# Sequence changes in a nanobody against a Bacillaceae DNA-deoxyinosine glycosylase

The target is the DNA-deoxyinosine glycosylase from Bacillaceae, possibly a single domain of it. Both chains are numbered sequentially as shown.

Target sequence: MRIESMKPIVGPEPKLLIVGSMPGAKSLAEQQYYAHPRNHFWMIIGDLFGYPLYEASYQMKQEIMMDHHVAVWDVLKHCEREGSLDQDIRSEVPNDVQSFLERHPHIRTIGCNGRKAYDSLTRHVPLHEEVYISYLPSTSPVPGRNVKTYEQKRDAWKNLFKEAAIIE

Starting nanobody, the first parent: QVQLVESGGGLVQAGGSLRLSCGASGTNTRINNAGWYRQASGKQRELVASITGDGDPYYADSVKGRFTISRDNAKNTVYLQMNSLKPEDTAVYYCKAVIMRGNRHRFYWGQGTQVTVSS

In silico complex, binder last:
Amino acid sequence: MRIESMKPIVGPEPKLLIVGSMPGAKSLAEQQYYAHPRNHFWMIIGDLFGYPLYEASYQMKQEIMMDHHVAVWDVLKHCEREGSLDQDIRSEVPNDVQSFLERHPHIRTIGCNGRKAYDSLTRHVPLHEEVYISYLPSTSPVPGRNVKTYEQKRDAWKNLFKEAAIIE
Amino acid sequence: QVQLVESGGGLVQAGGSLRLSCGASGTNTRINNAGWYRQASGKQRELVASITGDGDPYYADSVKGRFTISRDNAKNTVYLQMNSLKPEDTAVYYCKAVIMRGNRHRFYWGQGTQVTVSS
């Protein structure tokens, strides 16, 4: 089945870009980033900003991200996926992340939400600029070995947001 | 300063083999995810092969079965073994890598090494 990624959340002056590999089924169905109710993304970001983002409307989530200079996108533009798992992804076509960075030159850091995003970004994106890239523990509710606690994930995300000067 | 350095290019007859190497200079630097791109004269740069930090390879269809990407983490080096070379493999080959210097990760490109395959 061929699937298409979503448009980025982006305001006029982003400093940090967060990417996943490709939206999950729930996010595609609702056309909202990280829509799965058990995904930790909005709860973590809310903790970092001191605002209850998890409970907020999606419109408010987008506005708060833009106001804090954080853009959200995915590495892949479209692909073929037989199931709903990242490991099922085939025929990958990346988004033009390099052009996005050229249009938003204040982005100096890319945070990769999970291992697949990190691997896909580094494989497919022929960056012209030296930007910092951070691997972040996935906010996805996938069970498995070596799953980090909420606090461990939040702390890793907090460190990135501090390094990118998004929070103090 | 941190630099990626390619080596191993040259002139080779069709059917021959070459091994490209890519290493990183500088103290406390480690190559993480890396890959090889190539650019033939008048063409766009294209992905040839990539390898993750833990050794998971990926290959473009045009080189599957002929090229092998590998890494030696102890030497901080990535290799591209190119077998059964064809004239259409002629290009400048560029190493691209994420280099970890302490807690910082950045993309770097090498300067390129010429591979020429004569018929």

Every structure and every binding outcome below is computed, by a model that scores predicted interfaces; nothing here is measured.

## 1. Y58→S

As I read the prediction, Y58→S is a large loss for binding, and the starting design remains the parent. Y58 lies in CDR2, where its ring packs against R123 on a helix of the target. For S58 the model gives no reliable placement, so the new contacts cannot be compared with the old. The likely reason is size: serine is too small to replace the broad surface that tyrosine lays against the arginine.

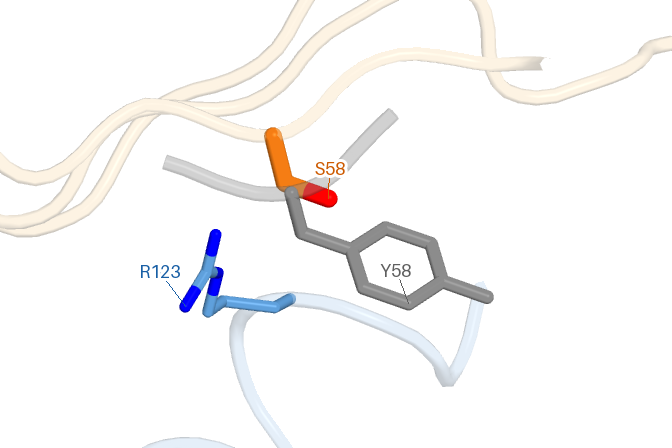
Close-up of Y58→S with target residue R123; the old side chain is gray, the new one orange and the target blue. Throughout, dashed lines are the polar contacts of just the one model drawn; the text follows the consensus of the predictions, so the two can differ.

## 2. F107→T

Predicted affinity for the F107→T mutant goes up, by a plain margin, and T107 is carried into the parent. In the starting design F107, in CDR3, packs on the target's T122, L127 and I133. T107 makes only slight contact with the loop residues L127, H128 and E129. Elsewhere, the binder's R104 gains a hydrogen bond to T109 and packs on E163, while H105 no longer packs on I133. The contacts at position 107 do not explain the gain, since the smaller side chain touches less; the new contacts of R104 may contribute.

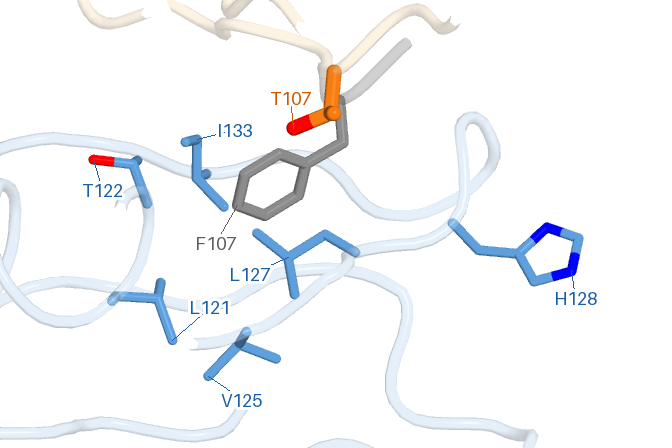
Close-up of F107→T with target residues L121, T122, V125, L127, H128 and I133.

## 3. N33→Y

The N33→Y mutant is predicted to engage the target far less strongly than the parent does, so N33 stays. This CDR1 asparagine hydrogen-bonds to D119 and T122, two polar residues on a target helix. Y33 has no confidently modelled position, which leaves its contacts unknown. Tyrosine is much larger than asparagine and lacks its amide group, so it probably cannot fill the same polar role in the same space.

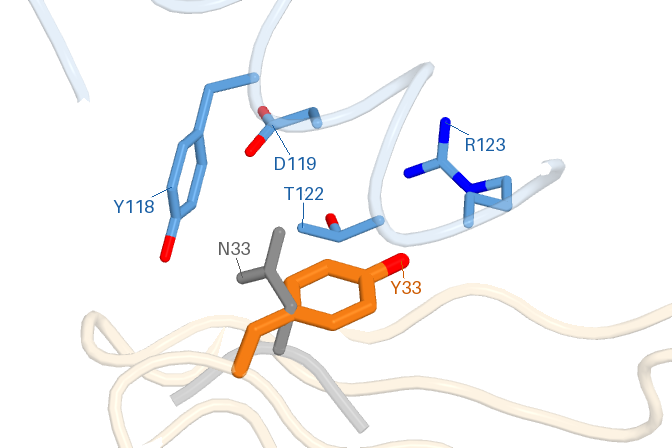
Close-up of N33→Y with target residues Y118, D119, T122 and R123.

## 4. R104→F

The way I see it, R104→F is a non-event for predicted binding, and the parent keeps its arginine. R104, in CDR3, hydrogen-bonds to T109 and packs on Y132 and E163. F104 gives up the hydrogen bond but packs on T109, Y132, S134, L160 and E163, a wider patch made of strand and helix residues. A plausible reading is that the added packing of the ring roughly pays for the lost polar contact.

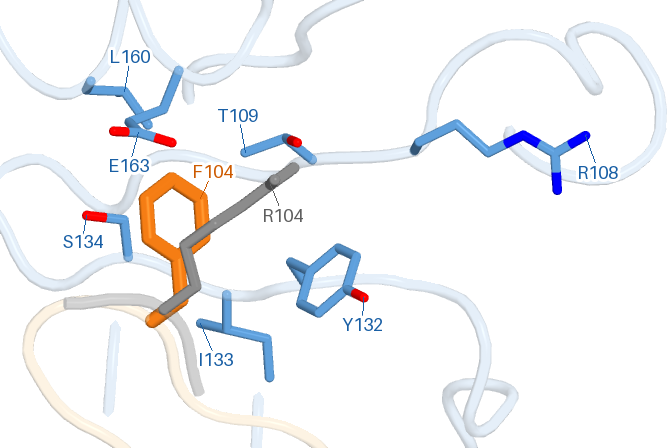
Close-up of R104→F with target residues R108, T109, Y132, I133, S134, L160 and E163.

## 5. N103→R

Predicted affinity for the N103→R mutant stays about the same, and the change is not carried forward. N103 sits next to position 104 in CDR3 and hydrogen-bonds to E163 on a target helix. R103 forms a salt bridge with the same glutamate. Opposite charges suit each other here, yet the exchange brings no predicted benefit. One possible reason is that a charged pair must shed bound water to form, which can cancel much of its gain.

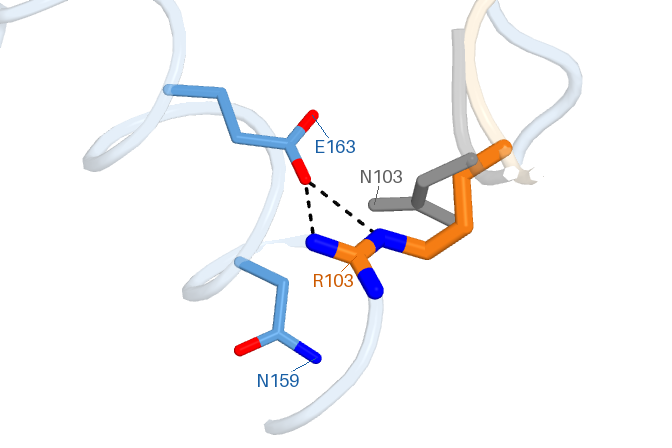
Close-up of N103→R with target residues N159 and E163.

## 6. T107→R

The T107→R mutant is expected to engage the target far less strongly than the parent does, and T107 is retained. The threonine, itself introduced by an earlier change, lies lightly against L127, H128 and E129 in a loop of the target. R107 cannot be placed with confidence, so no new contact can be named. Arginine is long and charged, and this position probably has little room for it; the earlier preference for threonine over phenylalanine also fits a site that does not reward bulk.

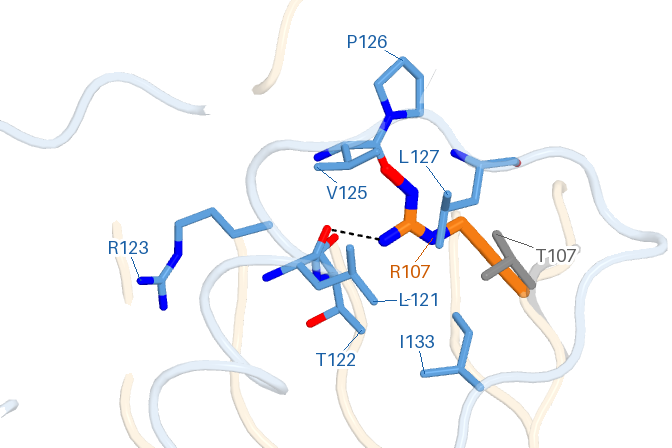
Close-up of T107→R with target residues L121, T122, R123, V125, P126, L127 and I133.

## 7. H105→Y

As I see it, H105→Y is a large gain for predicted binding, and Y105 joins T107 in the parent. H105, near the middle of CDR3, hydrogen-bonds to Y118 and packs on it, while its backbone pairs with that of I133 on a target strand. Y105 keeps the backbone pairing and packs on both Y118 and I133. Nearby, V98 now packs on Y118, and R104 loses its hydrogen bond to T109. The larger, less polar ring of tyrosine probably suits this aromatic and aliphatic pair better than histidine does.

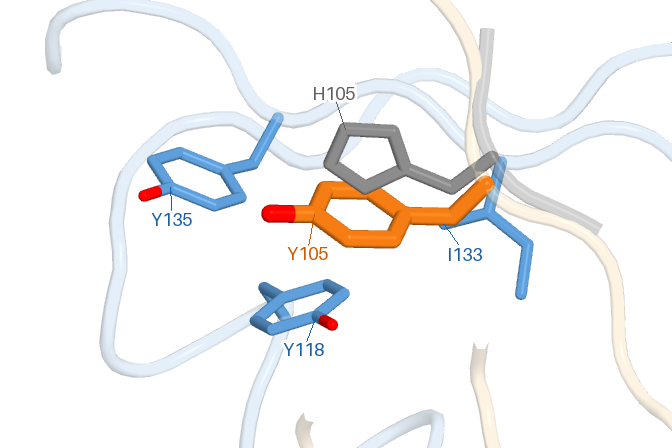
Close-up of H105→Y with target residues Y118, I133 and Y135.

## 8. R104→K

Predicted affinity for the R104→K mutant is essentially unchanged, and R104 remains in the parent. In this parent the arginine packs on Y132 and E163. K104 packs on the same two residues, with no other contact gained or lost. Both side chains are long, flexible and positively charged, and so both suit a neighbourhood that contains a glutamate. That similarity is probably why the model hardly separates them.

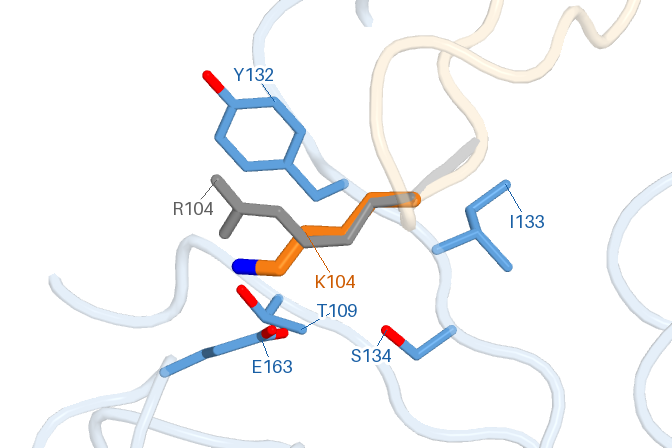
Close-up of R104→K with target residues T109, Y132, I133, S134 and E163.

## 9. Y58→N

The Y58→N mutant is predicted to engage the target far less strongly than the parent does, and Y58 stays. In this parent the tyrosine packs on both R123 and H124; N58 reaches only R123. The rest of the interface shifts too. N32 packs on Y118, K96 hydrogen-bonds to the backbone of P126, and T107 pairs through its backbone with V131. Against these gains, V98 and Y105 lose their packing on Y118, and N103 loses its hydrogen bond to E163. Asparagine is small and polar, and probably cannot supply the surface that the tyrosine ring offers.

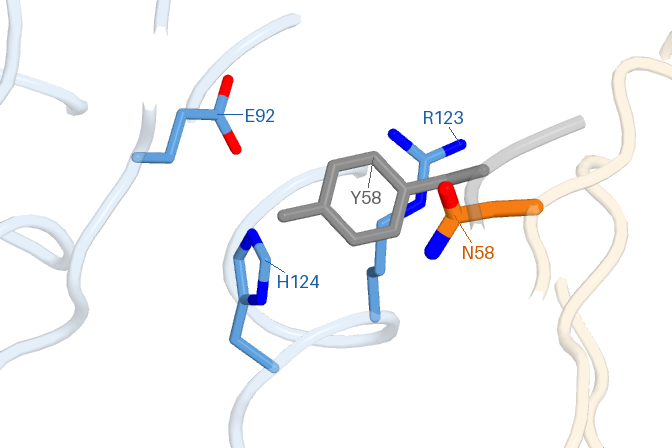
Close-up of Y58→N with target residues E92, R123 and H124.

## 10. R106→K

To my reading, R106→K is a non-event for predicted binding, and the parent keeps R106. This CDR3 arginine hydrogen-bonds to the backbone of E129 in a target loop and packs on Y132. K106 keeps the packing but loses the hydrogen bond. Meanwhile R104 forms a salt bridge with E163, which may offset the loss. Lysine also preserves the positive charge, and that may be part of why the exchange is tolerated.

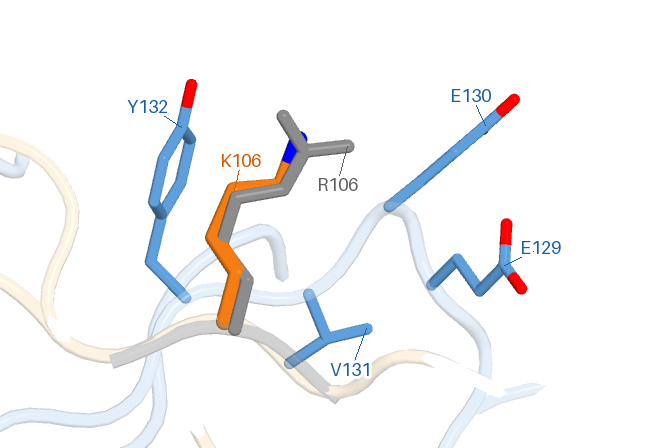
Close-up of R106→K with target residues E129, E130, V131 and Y132.

## 11. Y105→F

Predicted affinity for the Y105→F mutant stays about the same, so the tyrosine is kept. Y105 packs on Y118 and I133 and shares a backbone pairing with I133. F105 repeats every one of these contacts. The two side chains differ only by a hydroxyl group, which phenylalanine lacks. It therefore seems that the aromatic ring does most of the work at this position, and that the hydroxyl adds little.

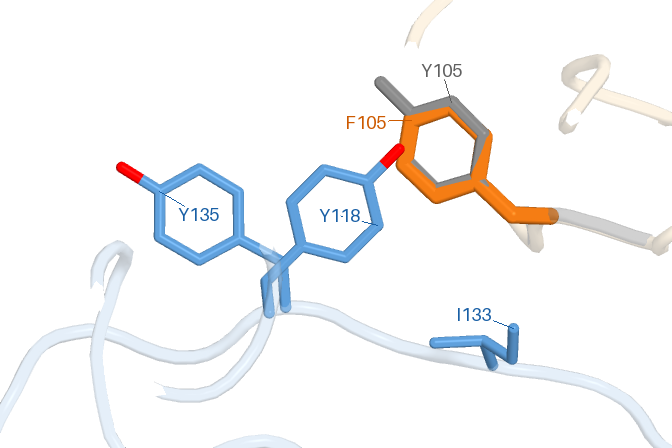
Close-up of Y105→F with target residues Y118, I133 and Y135.

## 12. Y58→H

The Y58→H mutant is modelled as engaging the target far less strongly than the parent does, and Y58 is again retained. H58 still packs on R123 but loses H124. Elsewhere N32 packs on Y118, K96 hydrogen-bonds to the backbone of P126, and R104 forms a salt bridge with E163; N103 loses its hydrogen bond to E163, and R106 loses its bond to the backbone of E129. Histidine has a ring, but a smaller and more polar one than tyrosine, so an aromatic ring alone is probably not enough here.

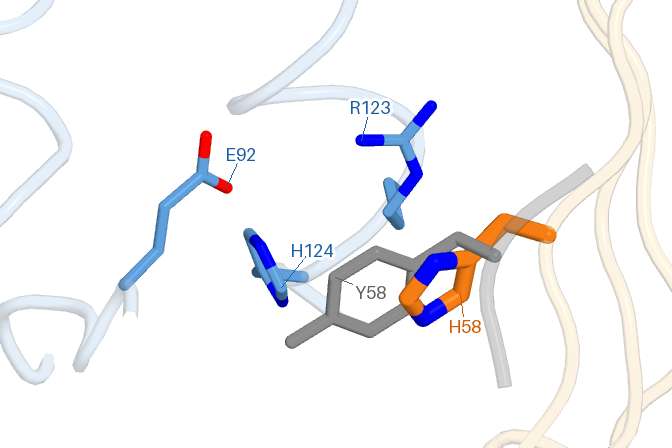
Close-up of Y58→H with target residues E92, R123 and H124.

## 13. R104→E

As I read it, R104→E is a large loss for predicted binding, and the parent is unchanged. R104 packs on Y132 and E163, whereas E104 keeps only Y132. R106 gains a hydrogen bond to Y132, but Y58 no longer packs on H124 and N103 no longer hydrogen-bonds to E163. The change reverses the charge of the side chain and sets one acid near another. Repulsion between E104 and the target's E163 is the likeliest reason for the loss.

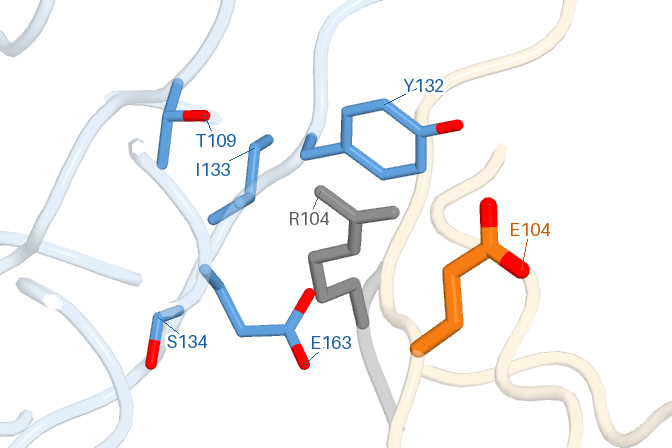
Close-up of R104→E with target residues T109, Y132, I133, S134 and E163.

## 14. R104→F

Predicted affinity for the R104→F mutant goes up by a plain margin, and F104 enters the parent. The same change made no clear difference when position 105 was histidine; here it is tyrosine. R104 packs on Y132 and E163, while F104 packs on T109, Y132, S134 and E163. In this parent the arginine has no hydrogen bond to T109 to give up, so the wider packing of the ring may now come at a lower cost.

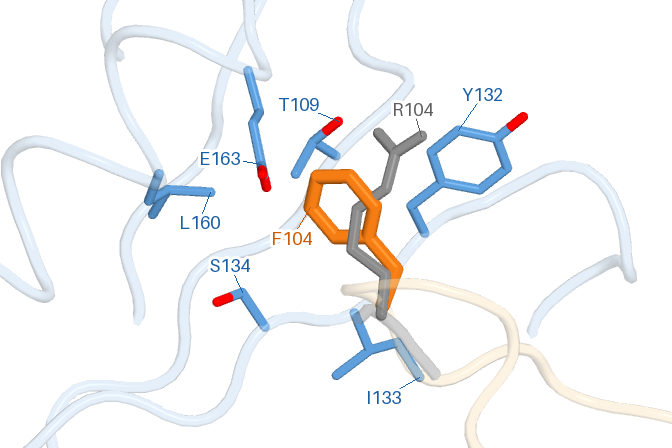
Close-up of R104→F, with Y105 in the parent, and target residues T109, Y132, I133, S134, L160 and E163.

## 15. Y105→N

The Y105→N mutant is predicted to engage the target far less strongly than the parent does, so Y105 stays. The tyrosine packs on Y118, I133 and Y135. N105 keeps the backbone pairing with I133 but loses all of that packing. F104 also loses its contacts with T109 and S134, and Y58 its contact with H124, while K96 gains a hydrogen bond to the backbone of V125. A small polar side chain probably cannot replace an aromatic ring among these residues, even with the backbone still paired.

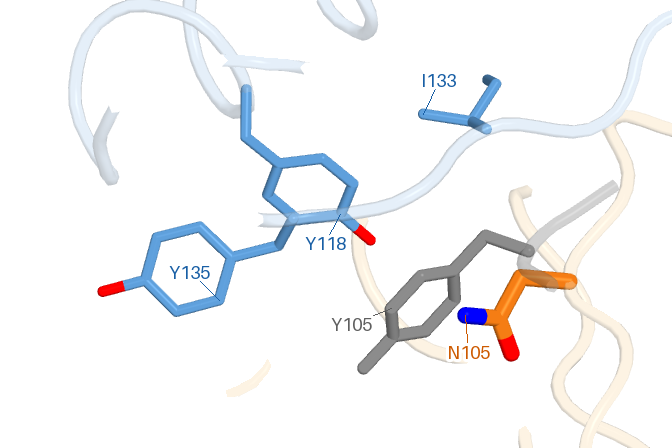
Close-up of Y105→N with target residues Y118, I133 and Y135.

## 16. N32→D

In my view N32→D is a non-event for predicted binding, and N32 remains. This CDR1 asparagine hydrogen-bonds to Y118 and packs on it. D32 does the same and adds a salt bridge with R115 on the same target helix. However, D54 in CDR2 loses its own salt bridge with R115, while N33 gains a hydrogen bond to that arginine. The new acid probably takes over an existing charge pairing more than it adds one.

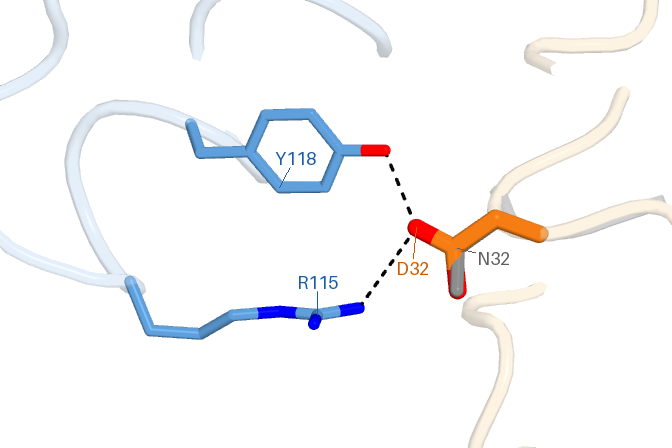
Close-up of N32→D with target residues R115 and Y118.

## 17. S50→T

Predicted affinity for the S50→T mutant stays about the same, and the parent keeps S50. This CDR2 serine hydrogen-bonds to R123. T50 keeps the hydrogen bond and also packs on the arginine. Threonine carries the same hydroxyl group as serine plus one methyl group, and so small an addition probably brings too little contact to matter.

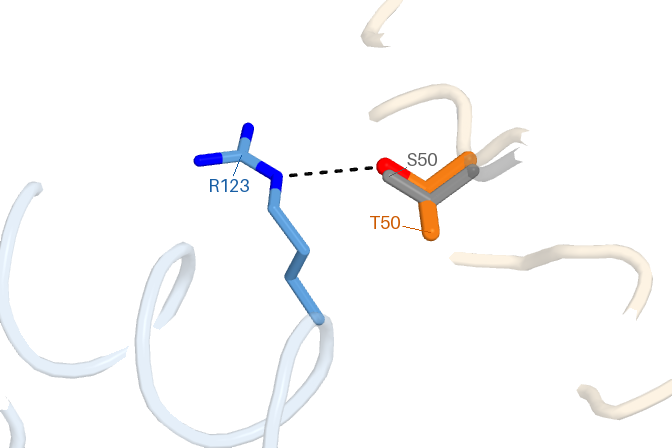
Close-up of S50→T with target residue R123.

## The best design

The best-ranked design carries three changes from the start, F107→T, H105→Y and R104→F, and its predicted binding is far better than that of the starting nanobody.

Final nanobody: QVQLVESGGGLVQAGGSLRLSCGASGTNTRINNAGWYRQASGKQRELVASITGDGDPYYADSVKGRFTISRDNAKNTVYLQMNSLKPEDTAVYYCKAVIMRGNFYRTYWGQGTQVTVSS

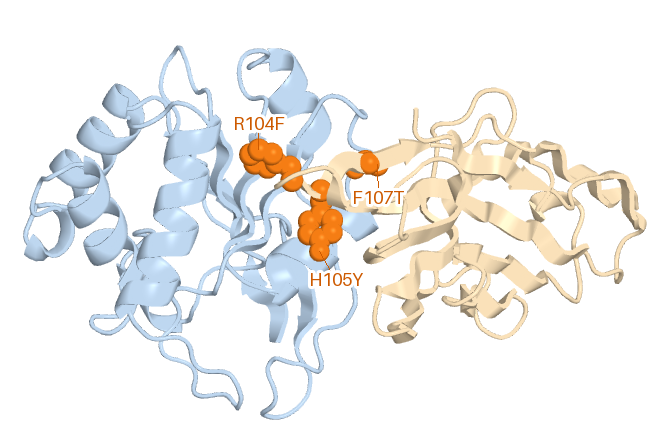
The whole final complex, with the target pale blue, the binder pale orange and the side chains that differ from the start shown as orange spheres.

## What this target wants from a binder

The predictions favor an aromatic side chain at position 105, set against Y118, I133 and Y135. Tyrosine and phenylalanine rank alike there, histidine ranks well below tyrosine, and asparagine fails badly in the model. Position 58 is stricter: it favors tyrosine over R123 and H124, and serine, asparagine and histidine all cost a great deal.

Position 104 faces T109, Y132, S134 and E163. Phenylalanine is favored once position 105 is tyrosine, arginine and lysine are interchangeable, and an acid beside E163 is best avoided. At position 107 the predictions favor a small threonine over phenylalanine or arginine, although the contacts do not show why.

In CDR1, N33 appears to need its small polar side chain for D119 and T122, with tyrosine the only replacement tried. Other positions are more forgiving: arginine at 103, lysine at 106, aspartate at 32 and threonine at 50 each leave the ranking about where it was. A new charged contact is therefore no guarantee of a gain, least of all when it replaces a polar contact or displaces another salt bridge. D54, K96 and W109 also touch the target in the final model, but no change was tried at them, so their importance remains open.